The target is a DUF1496 domain-containing protein from Burkholderiales, possibly only one domain of it, and the binder is a nanobody. Every structure and every outcome described here is computed by a prediction model, not measured, and may not reflect real binding. Residues are numbered sequentially along each chain shown, not by an antibody scheme.

Target sequence: MPEGPLQVGAPDPERETSPILDEDEMEDIEPAGPGGSCQFNGVVFRLGDYVLSGSELLRCETPGVWVREGELRTDRLGRS

Starting binder sequence: EVQLQASGGGLVQAGGSLRLSCAASGSIDADILWAWYRQSPGKERELVAKSLGESTHLADSVKGRFTISNDAAKNTVDLQMNSLKPEDTAVYYCNARLFYLRSGNWYYPDVWGQGTQVTVSS

Co-folded model of the target and the binder:
């Protein structure tokens, strides 16, 4: 599989998405995901995986928590 | 092949300041996730700071004392280290994860710089 971040779109409130935090907000966060994982819109990702939500890069840093890494400027689908 | 060149280390007294810089070679058409790591003898390498675009993060042990910044036009990252303590003594490494998009596929290699010694005397 490609190692690139998968574009996952915006969170869908009808599907499970692990909390998205800034790294500085990660106080007393306990792992919530089984087997060291994160979810986005019901899709399971592993620790260390990246996803794109729009142009925002997220990383599964701890089970059950996406951490905002920043924005990628080449975020648009298939532009080039 | 991108290469990283780090500079700015040295010997300083406790309470002093140093500024580390890391420059990536050539013209890079990629977003760069910058990081600084450090490693003291007998310990594992630890993350000190990271930066992507306008987003930054600093390890708890250096918050309030260190600042990370990047210059996208120059493809450089700096680590400003203030109020240095003997426990900050370490070899500091810069790292760049380069996010390339090719025909809809992402690919993001890691590049590491050579270590730069920082020594803080009491």

The starting nanobody uses all three of its CDR loops. In CDR1, binder Asp29 and Asp31 form salt bridges with target Arg73, and Asp31 also rests against Leu72. In CDR2, binder Lys50 pairs with the acidic target residues Glu23 and Glu69, while Leu52 lies against Leu57, Glu69, Gly70 and Leu72. Framework Lys63 adds a salt bridge with Asp24. In CDR3, binder Arg97, Phe99 and Tyr108 gather around target Tyr50, and Trp106 covers Gly4, Pro5, Leu52 and Leu72. This is the first current lead. Each design below mutates the current lead and replaces it only if predicted to bind better.

## Design 1: D31V and W106Q

With D31V and W106Q in place, the binder is predicted to underperform the current lead by a wide margin, so the lead stays. Asp31 in CDR1 had a salt bridge with target Arg73 and a hydrogen bond to its backbone; Trp106 in CDR3 covered Gly4, Pro5, Leu52 and Leu72. The model finds no reliable placement for the variant, so its new contacts cannot be read. A likely reason is that valine can offer neither charge nor hydrogen bond to Arg73, though the shares of the two mutations cannot be separated.

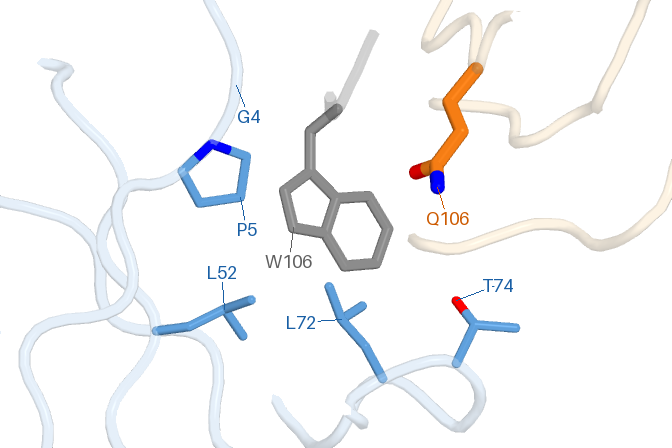
Close-up of W106Q, old side chain gray, new one orange and target residues blue (Gly4, Pro5, Leu52, Leu72 and Thr74), with the variant laid onto the earlier design's pose. Here and below, any dashes link polar atoms that lie close in one sampled model; a bond that most other predictions lack is treated as absent in the text.

## Design 2: G53N and Y107N

For the G53N and Y107N variant, the predicted binding affinity improves, and it becomes the current lead. Gly53 in CDR2 had no steady contact with the target. Asn53 now reaches the backbone of target Glu71 with a side-chain hydrogen bond and touches Arg73. In CDR3, residue 107 goes from no steady contact to a marginal one with Glu3. Phe99 gives up Leu72, and Tyr108 loses its hydrogen bond to the backbone of Glu3. The gain plausibly reflects the polar group that asparagine brings where glycine has no side chain.

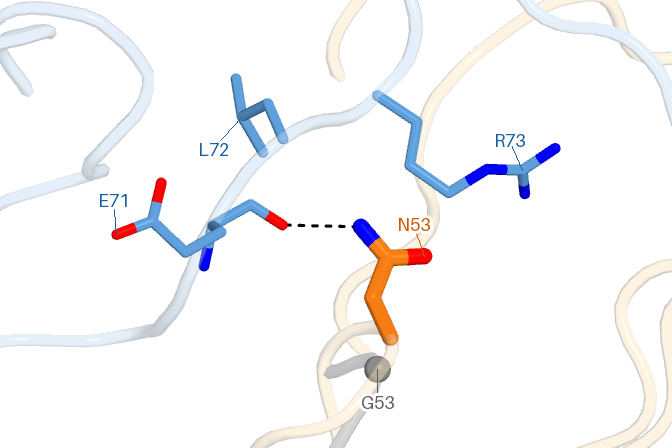
Close-up of G53N with target residues Glu71, Leu72 and Arg73.

## Design 3: L33T and S103P

Note re L33T and S103P: the pair is predicted to weaken affinity for the target greatly, and the current lead is kept. Leu33 in CDR1 rests against target Tyr50; Thr33 has only a faint contact with Glu69. Ser103 in CDR3 had a slight contact with Glu3, which Pro103 loses. New salt bridges from binder Asp29 to Arg79 and from Asp31 to Arg76 do not rescue the prediction. The smaller, more polar threonine probably replaces leucine's hydrophobic contact poorly.

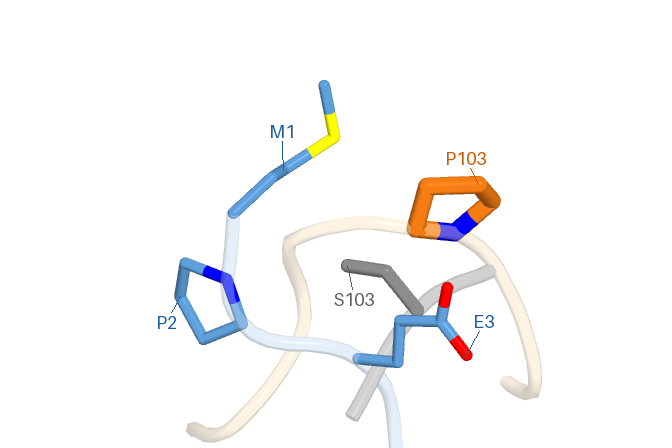
Close-up of S103P with target residues Met1, Pro2 and Glu3, the old binder laid onto the new pose.

## Design 4: D31E and Y100P

Predicted affinity of the binder for the target following D31E and Y100P, with the current lead as reference, decreases, so the lead is unchanged. Glu31 keeps what Asp31 had: contact with target Leu72 and Arg73, and a hydrogen bond to the backbone of Arg73. In CDR3, Tyr100 had marginal contact with Glu3 and Gly4, and Pro100 has none. The whole pose shifts, and Tyr108 gains a hydrogen bond to the backbone of Gly4. These contacts do not clearly explain the decline.

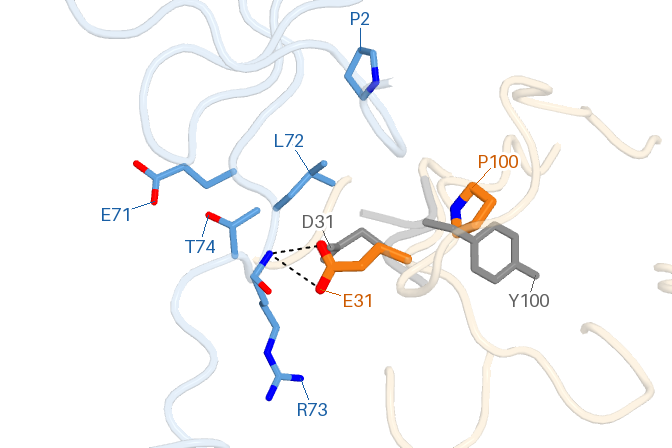
Close-up of D31E and Y100P with target residues Pro2, Glu71, Leu72, Arg73 and Thr74.

## Design 5: R97F and N105M

With R97F and N105M in place, the binder is predicted to fall short of the current lead, which stays. Both positions are in CDR3. Arg97 touches target Tyr50 and hydrogen-bonds to it; Phe97 keeps the touch but not the bond. Asn105 shared a backbone-to-backbone hydrogen bond with Gly4, and Met105 has no steady contact. Tyr108 also comes away from Tyr50, while Asp31 gains a salt bridge with Arg76. Losing hydrogen bonds at both sites may account for the result.

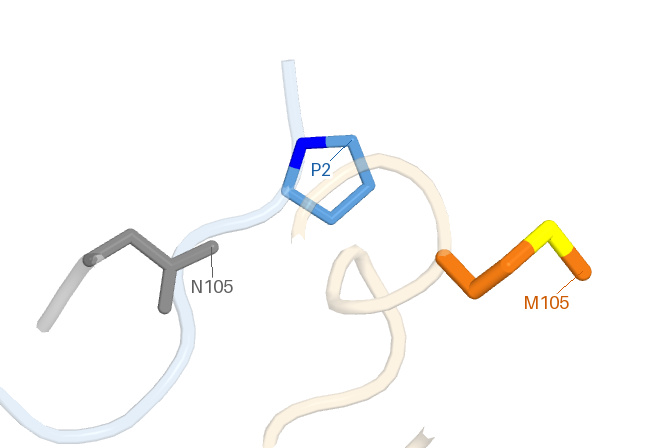
Close-up of N105M with target residue Pro2, the old binder laid onto the new pose.

## Design 6: D29S and L52G

For the D29S and L52G variant, the predicted binding affinity declines sharply, and the current lead remains. Residue 29 in CDR1 has no steady contact before or after. Leu52 in CDR2 lay against target Leu57, Glu69, Gly70 and Leu72, whereas Gly52 only grazes Glu71. The pose shifts: Leu33 picks up Glu69, Gly70 and Leu72, but Asn53 loses the backbone of Glu71 and His57 loses Glu23. Glycine has no side chain to fill leucine's place, which is a likely cause, although D29S came with it.

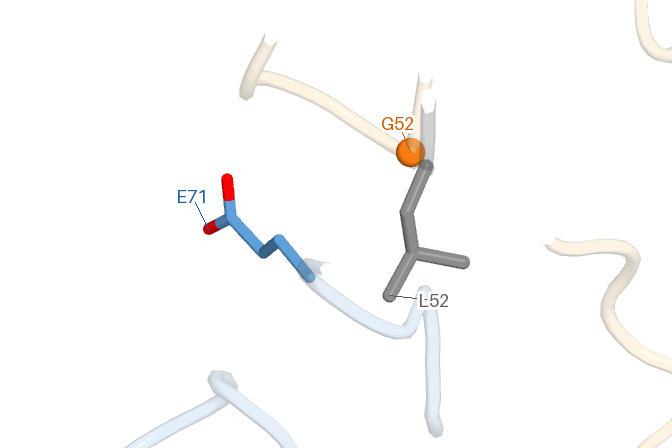
Close-up of L52G with target residue Glu71, the old binder laid onto the new pose.

## Design 7: K50R and Y108W

Note re K50R and Y108W: the pair is predicted to weaken affinity for the target, so the current lead stands. In CDR2, Arg50 keeps the salt bridges of Lys50 with target Glu23 and Glu69 and adds Glu61, but it also comes close to Arg59. In CDR3, Trp108 still covers Gly4, Pro5 and Tyr50 and adds Glu3, yet loses Tyr108's hydrogen bond to the backbone of Tyr50. The pose shifts, and His57 trades a hydrogen bond with Asp24 for one with Glu23. Repulsion between Arg50 and Arg59 may offset the extra contacts.

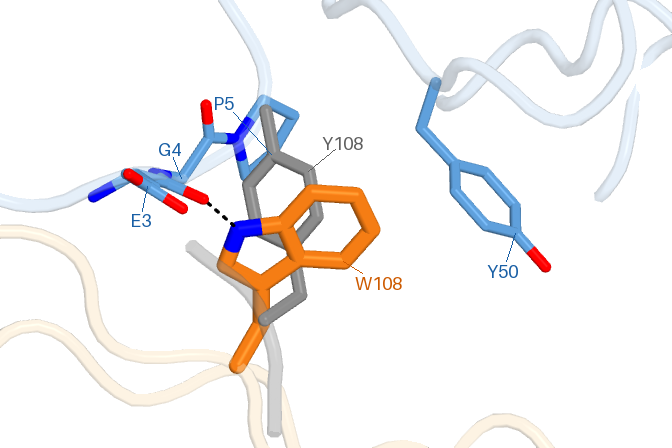
Close-up of Y108W with target residues Glu3, Gly4, Pro5 and Tyr50, the old binder laid onto the new pose.

## Design 8: F99Y and Y108V

Predicted affinity of the binder for the target following F99Y and Y108V, with the current lead as reference, drops markedly, and the lead is retained. Both positions are in CDR3. Phe99 nestles against target Pro5, Tyr50 and Leu57; Tyr108 touches Gly4, Pro5 and Tyr50 and hydrogen-bonds to the backbone of Tyr50. The variant's placement is too uncertain to show what replaces these contacts. Valine lacks tyrosine's ring and hydroxyl, which may contribute, but the effect of F99Y cannot be told apart.

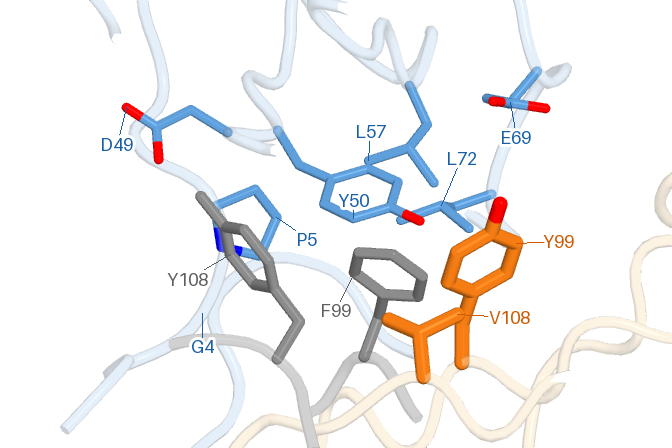
Close-up of F99Y and Y108V with target residues Gly4, Pro5, Asp49, Tyr50, Leu57, Glu69 and Leu72.

## Design 9: Y100V and S103T

With Y100V and S103T in place, the binder is predicted to roughly match the current lead, which is not replaced. In CDR3, Tyr100 only brushed target Glu3 and Gly4, and Ser103 only brushed Glu3. Val100 and Thr103 make no steady contact. With so little contact to lose, a near-neutral result is unsurprising.

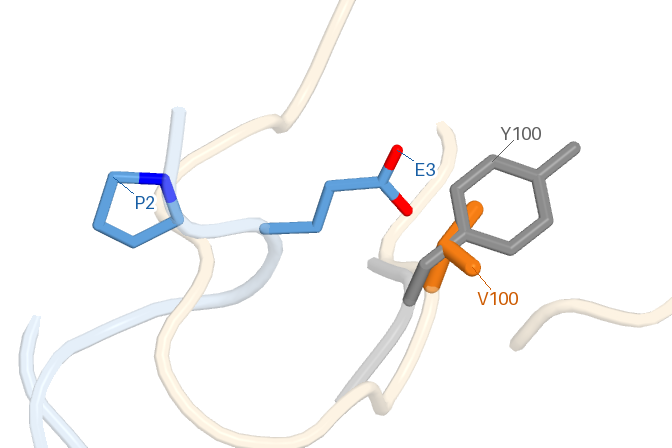
Close-up of Y100V with target residues Pro2 and Glu3.

## Design 10: D31W and W106R

For the D31W and W106R variant, the predicted binding affinity declines, and the current lead carries on. In CDR1, Trp31 keeps the contacts of Asp31 with target Leu72 and Arg73, including the hydrogen bond to the backbone of Arg73, and adds Leu77. In CDR3, Trp106 of the lead lies against Phe45 and Asp49, while Arg106 touches Leu6 instead. The pose shifts and Asn53 loses Arg73. Giving up tryptophan's broad aromatic surface at 106 may outweigh the gain at 31.

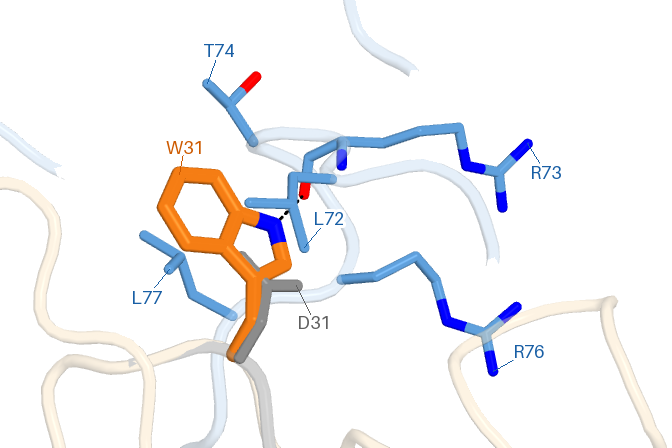
Close-up of D31W with target residues Leu72, Arg73, Thr74, Arg76 and Leu77.

## Design 11: L33N and Y100F

Note re L33N and Y100F: the pair is predicted to weaken affinity for the target, leaving the current lead in place. In CDR1, Leu33 rests against target Tyr50; Asn33 gives that up for a hydrogen bond to Glu69. In CDR3, Phe100 lies against Pro2, where Tyr100 had only slight contact with Glu3 and Gly4. The new hydrogen bond perhaps does not repay the lost hydrophobic contact at 33.

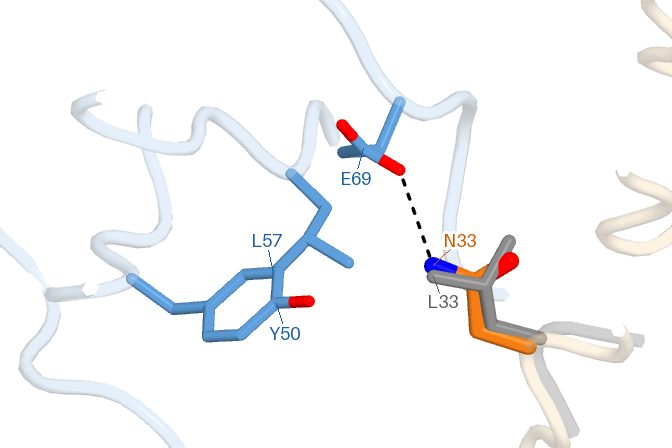
Close-up of L33N with target residues Tyr50, Leu57 and Glu69.

## Design 12: A30R and K50N

Predicted affinity of the binder for the target following A30R and K50N, with the current lead as reference, decreases greatly, so the lead holds. Ala30 in CDR1 has no steady target contact. Lys50 in CDR2 forms salt bridges with target Glu23 and Glu69. The model cannot place the variant dependably, so neither new side chain can be assessed in contact. Asparagine is neutral and cannot form those salt bridges, a probable factor, though A30R may also matter.

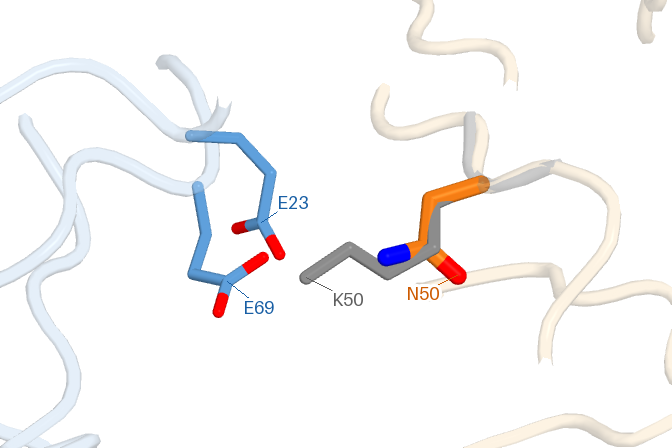
Close-up of K50N with target residues Glu23 and Glu69, the variant laid onto the earlier design's pose.

## Design 13: D31N and P109D

With D31N and P109D in place, the binder is predicted to outbind the current lead and takes its place. In CDR1, Asn31 keeps the contacts of Asp31 with target Leu72 and Arg73 and the hydrogen bond to the backbone of Arg73. Residue 109 in CDR3 has no steady contact before or after. The pose shifts, however: the backbone of Ile28 hydrogen-bonds to Arg76, Asp29 pairs backbone to backbone with Gly78, and Tyr100 reaches Gly78, while Arg97 loses its touch on Tyr50. The new CDR1 contacts may help, but nothing at the mutated positions explains the shift.

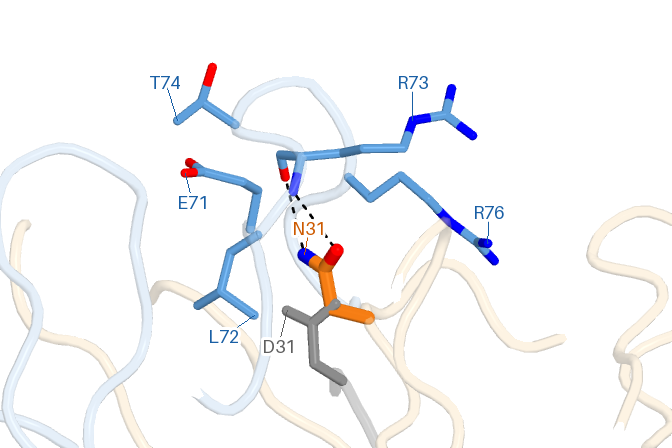
Close-up of D31N with target residues Glu71, Leu72, Arg73, Thr74 and Arg76.

## Design 14: D29S and Y108N

For the D29S and Y108N variant, the predicted binding affinity improves, and it becomes the current lead. In CDR1, Asp29 had a salt bridge with target Arg76 and backbone pairing with Gly78 and Arg79. Ser29 loses the salt bridge, pairs with the backbone of Leu77 and Gly78, and adds a side-chain hydrogen bond to the backbone of Gly78. In CDR3, Tyr108 touched Tyr50; Asn108 instead hydrogen-bonds to the backbone of Gly4 through both its backbone and its side chain. Leu33 also gains Glu69, and Arg97 regains Tyr50. Small polar side chains seem to suit these stretches of target backbone.

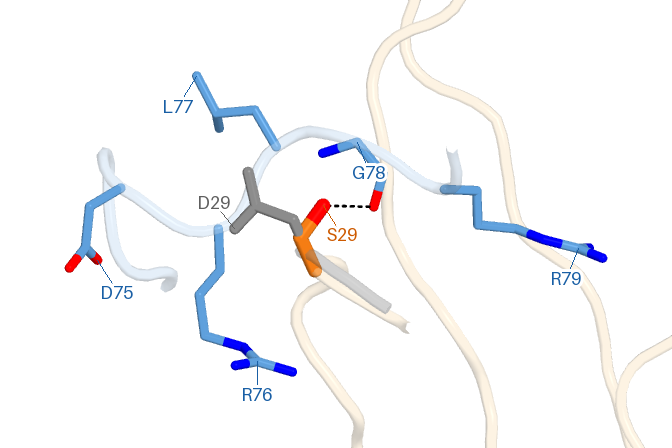
Close-up of D29S with target residues Asp75, Arg76, Leu77, Gly78 and Arg79.

## Design 15: L52K and Y100D

Note re L52K and Y100D: the pair is predicted to weaken affinity for the target severely, and the current lead is kept. In CDR2, Leu52 lies against target Leu57, Glu69, Gly70 and Leu72. In CDR3, Tyr100 now touches Gly78 and Arg79. The variant has no trustworthy placement, so the fate of these contacts is unknown. A charged lysine is probably a poor substitute for leucine beside Leu57 and Leu72, but Y100D may share the blame.

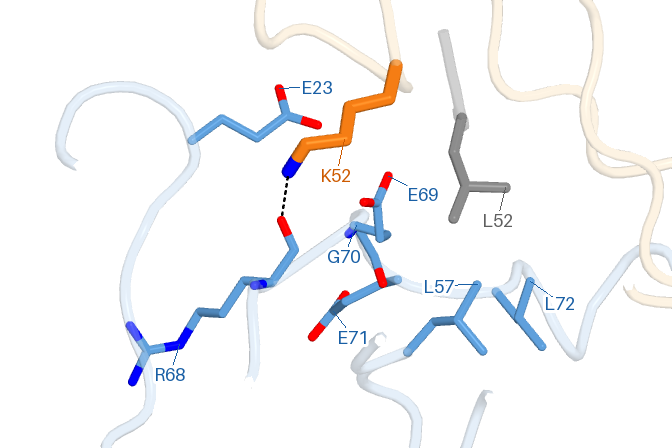
Close-up of L52K with target residues Glu23, Leu57, Arg68, Glu69, Gly70, Glu71 and Leu72.

## Design 16: N31V and F99R

Predicted affinity of the binder for the target following N31V and F99R, with the current lead as reference, falls steeply, so the lead is unchanged. In CDR1, Asn31 touches target Leu72 and Arg73 and hydrogen-bonds to the backbone of Arg73 and Arg76. In CDR3, Phe99 sits against Pro5, Tyr50 and Leu57. Again the model cannot settle the variant's position. Valine's side chain cannot form hydrogen bonds, and arginine brings charge to a largely hydrophobic spot; either could contribute.

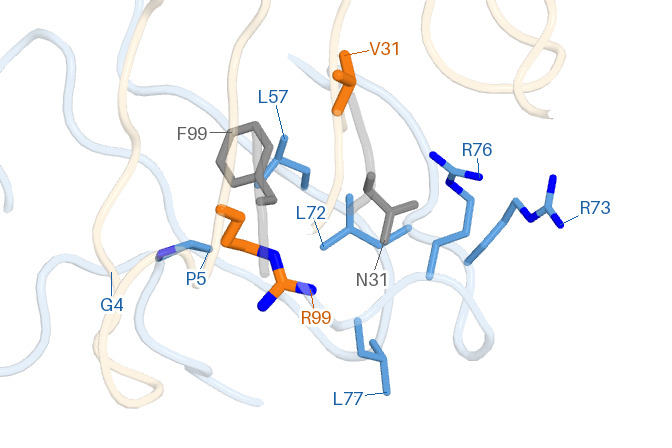
Close-up of N31V and F99R with target residues Gly4, Pro5, Leu57, Leu72, Arg73, Arg76 and Leu77, the variant laid onto the earlier design's pose.

## The overall best

The best design overall is the one carrying G53N, Y107N, D31N, P109D, D29S and Y108N. It is predicted to bind far better than the starting nanobody.

Final binder sequence: EVQLQASGGGLVQAGGSLRLSCAASGSISANILWAWYRQSPGKERELVAKSLNESTHLADSVKGRFTISNDAAKNTVDLQMNSLKPEDTAVYYCNARLFYLRSGNWNNDDVWGQGTQVTVSS

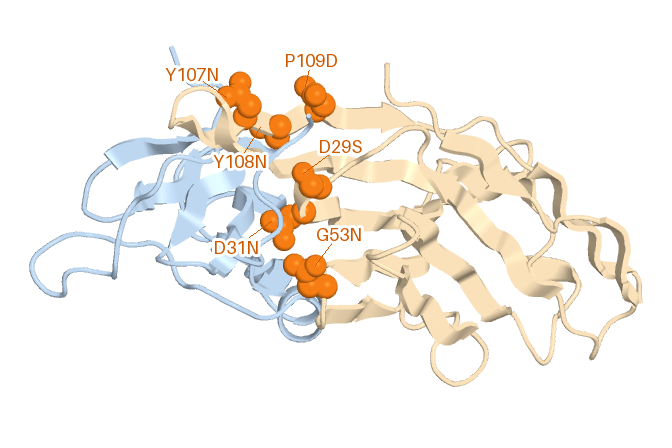
The whole final complex, target pale blue and binder pale orange, with side chains that differ from the start shown as orange spheres.

## What this target wants from a binder

The predictions favor a hydrophobic center with polar and charged contacts around it. Because mutations came in pairs, each lesson below is a tendency, not a proven effect.

At the center, the predictions favor leucine at 52, against target Leu57 and Leu72, and leucine at 33, against Tyr50. Glycine or lysine at 52, and threonine or asparagine at 33, all came with losses. Phenylalanine at 99 and tryptophan at 106 also look worth keeping, since every replacement tried there fared worse.

Position 50 calls for a positive charge facing Glu23 and Glu69. Lysine is the safer choice: arginine kept those salt bridges but came near Arg59 in a weaker design, and neutral asparagine fared far worse. Arginine at 97 can hydrogen-bond to Tyr50, and its one replacement, phenylalanine, lost ground.

Along the target's Glu71 to Arg79 stretch, small polar side chains do well: asparagine at 53 and 31, and serine at 29. Valine at 31 is best avoided. Yet glutamate and tryptophan there kept the hydrogen bond to Arg73 and still came out behind, so that bond alone is not enough. Serine at 29 appears in both a losing and a winning pair, so its value may depend on its surroundings. Near Gly4, asparagine at 108 is favored over the tryptophan and valine tried.

Position 100 tolerates valine when its contacts are slight, and aspartate at 109 forms a salt bridge with Arg79 in the final model. Above all, the predictions advise against trading the hydrophobic center for polar or charged groups, even when new contacts appear elsewhere.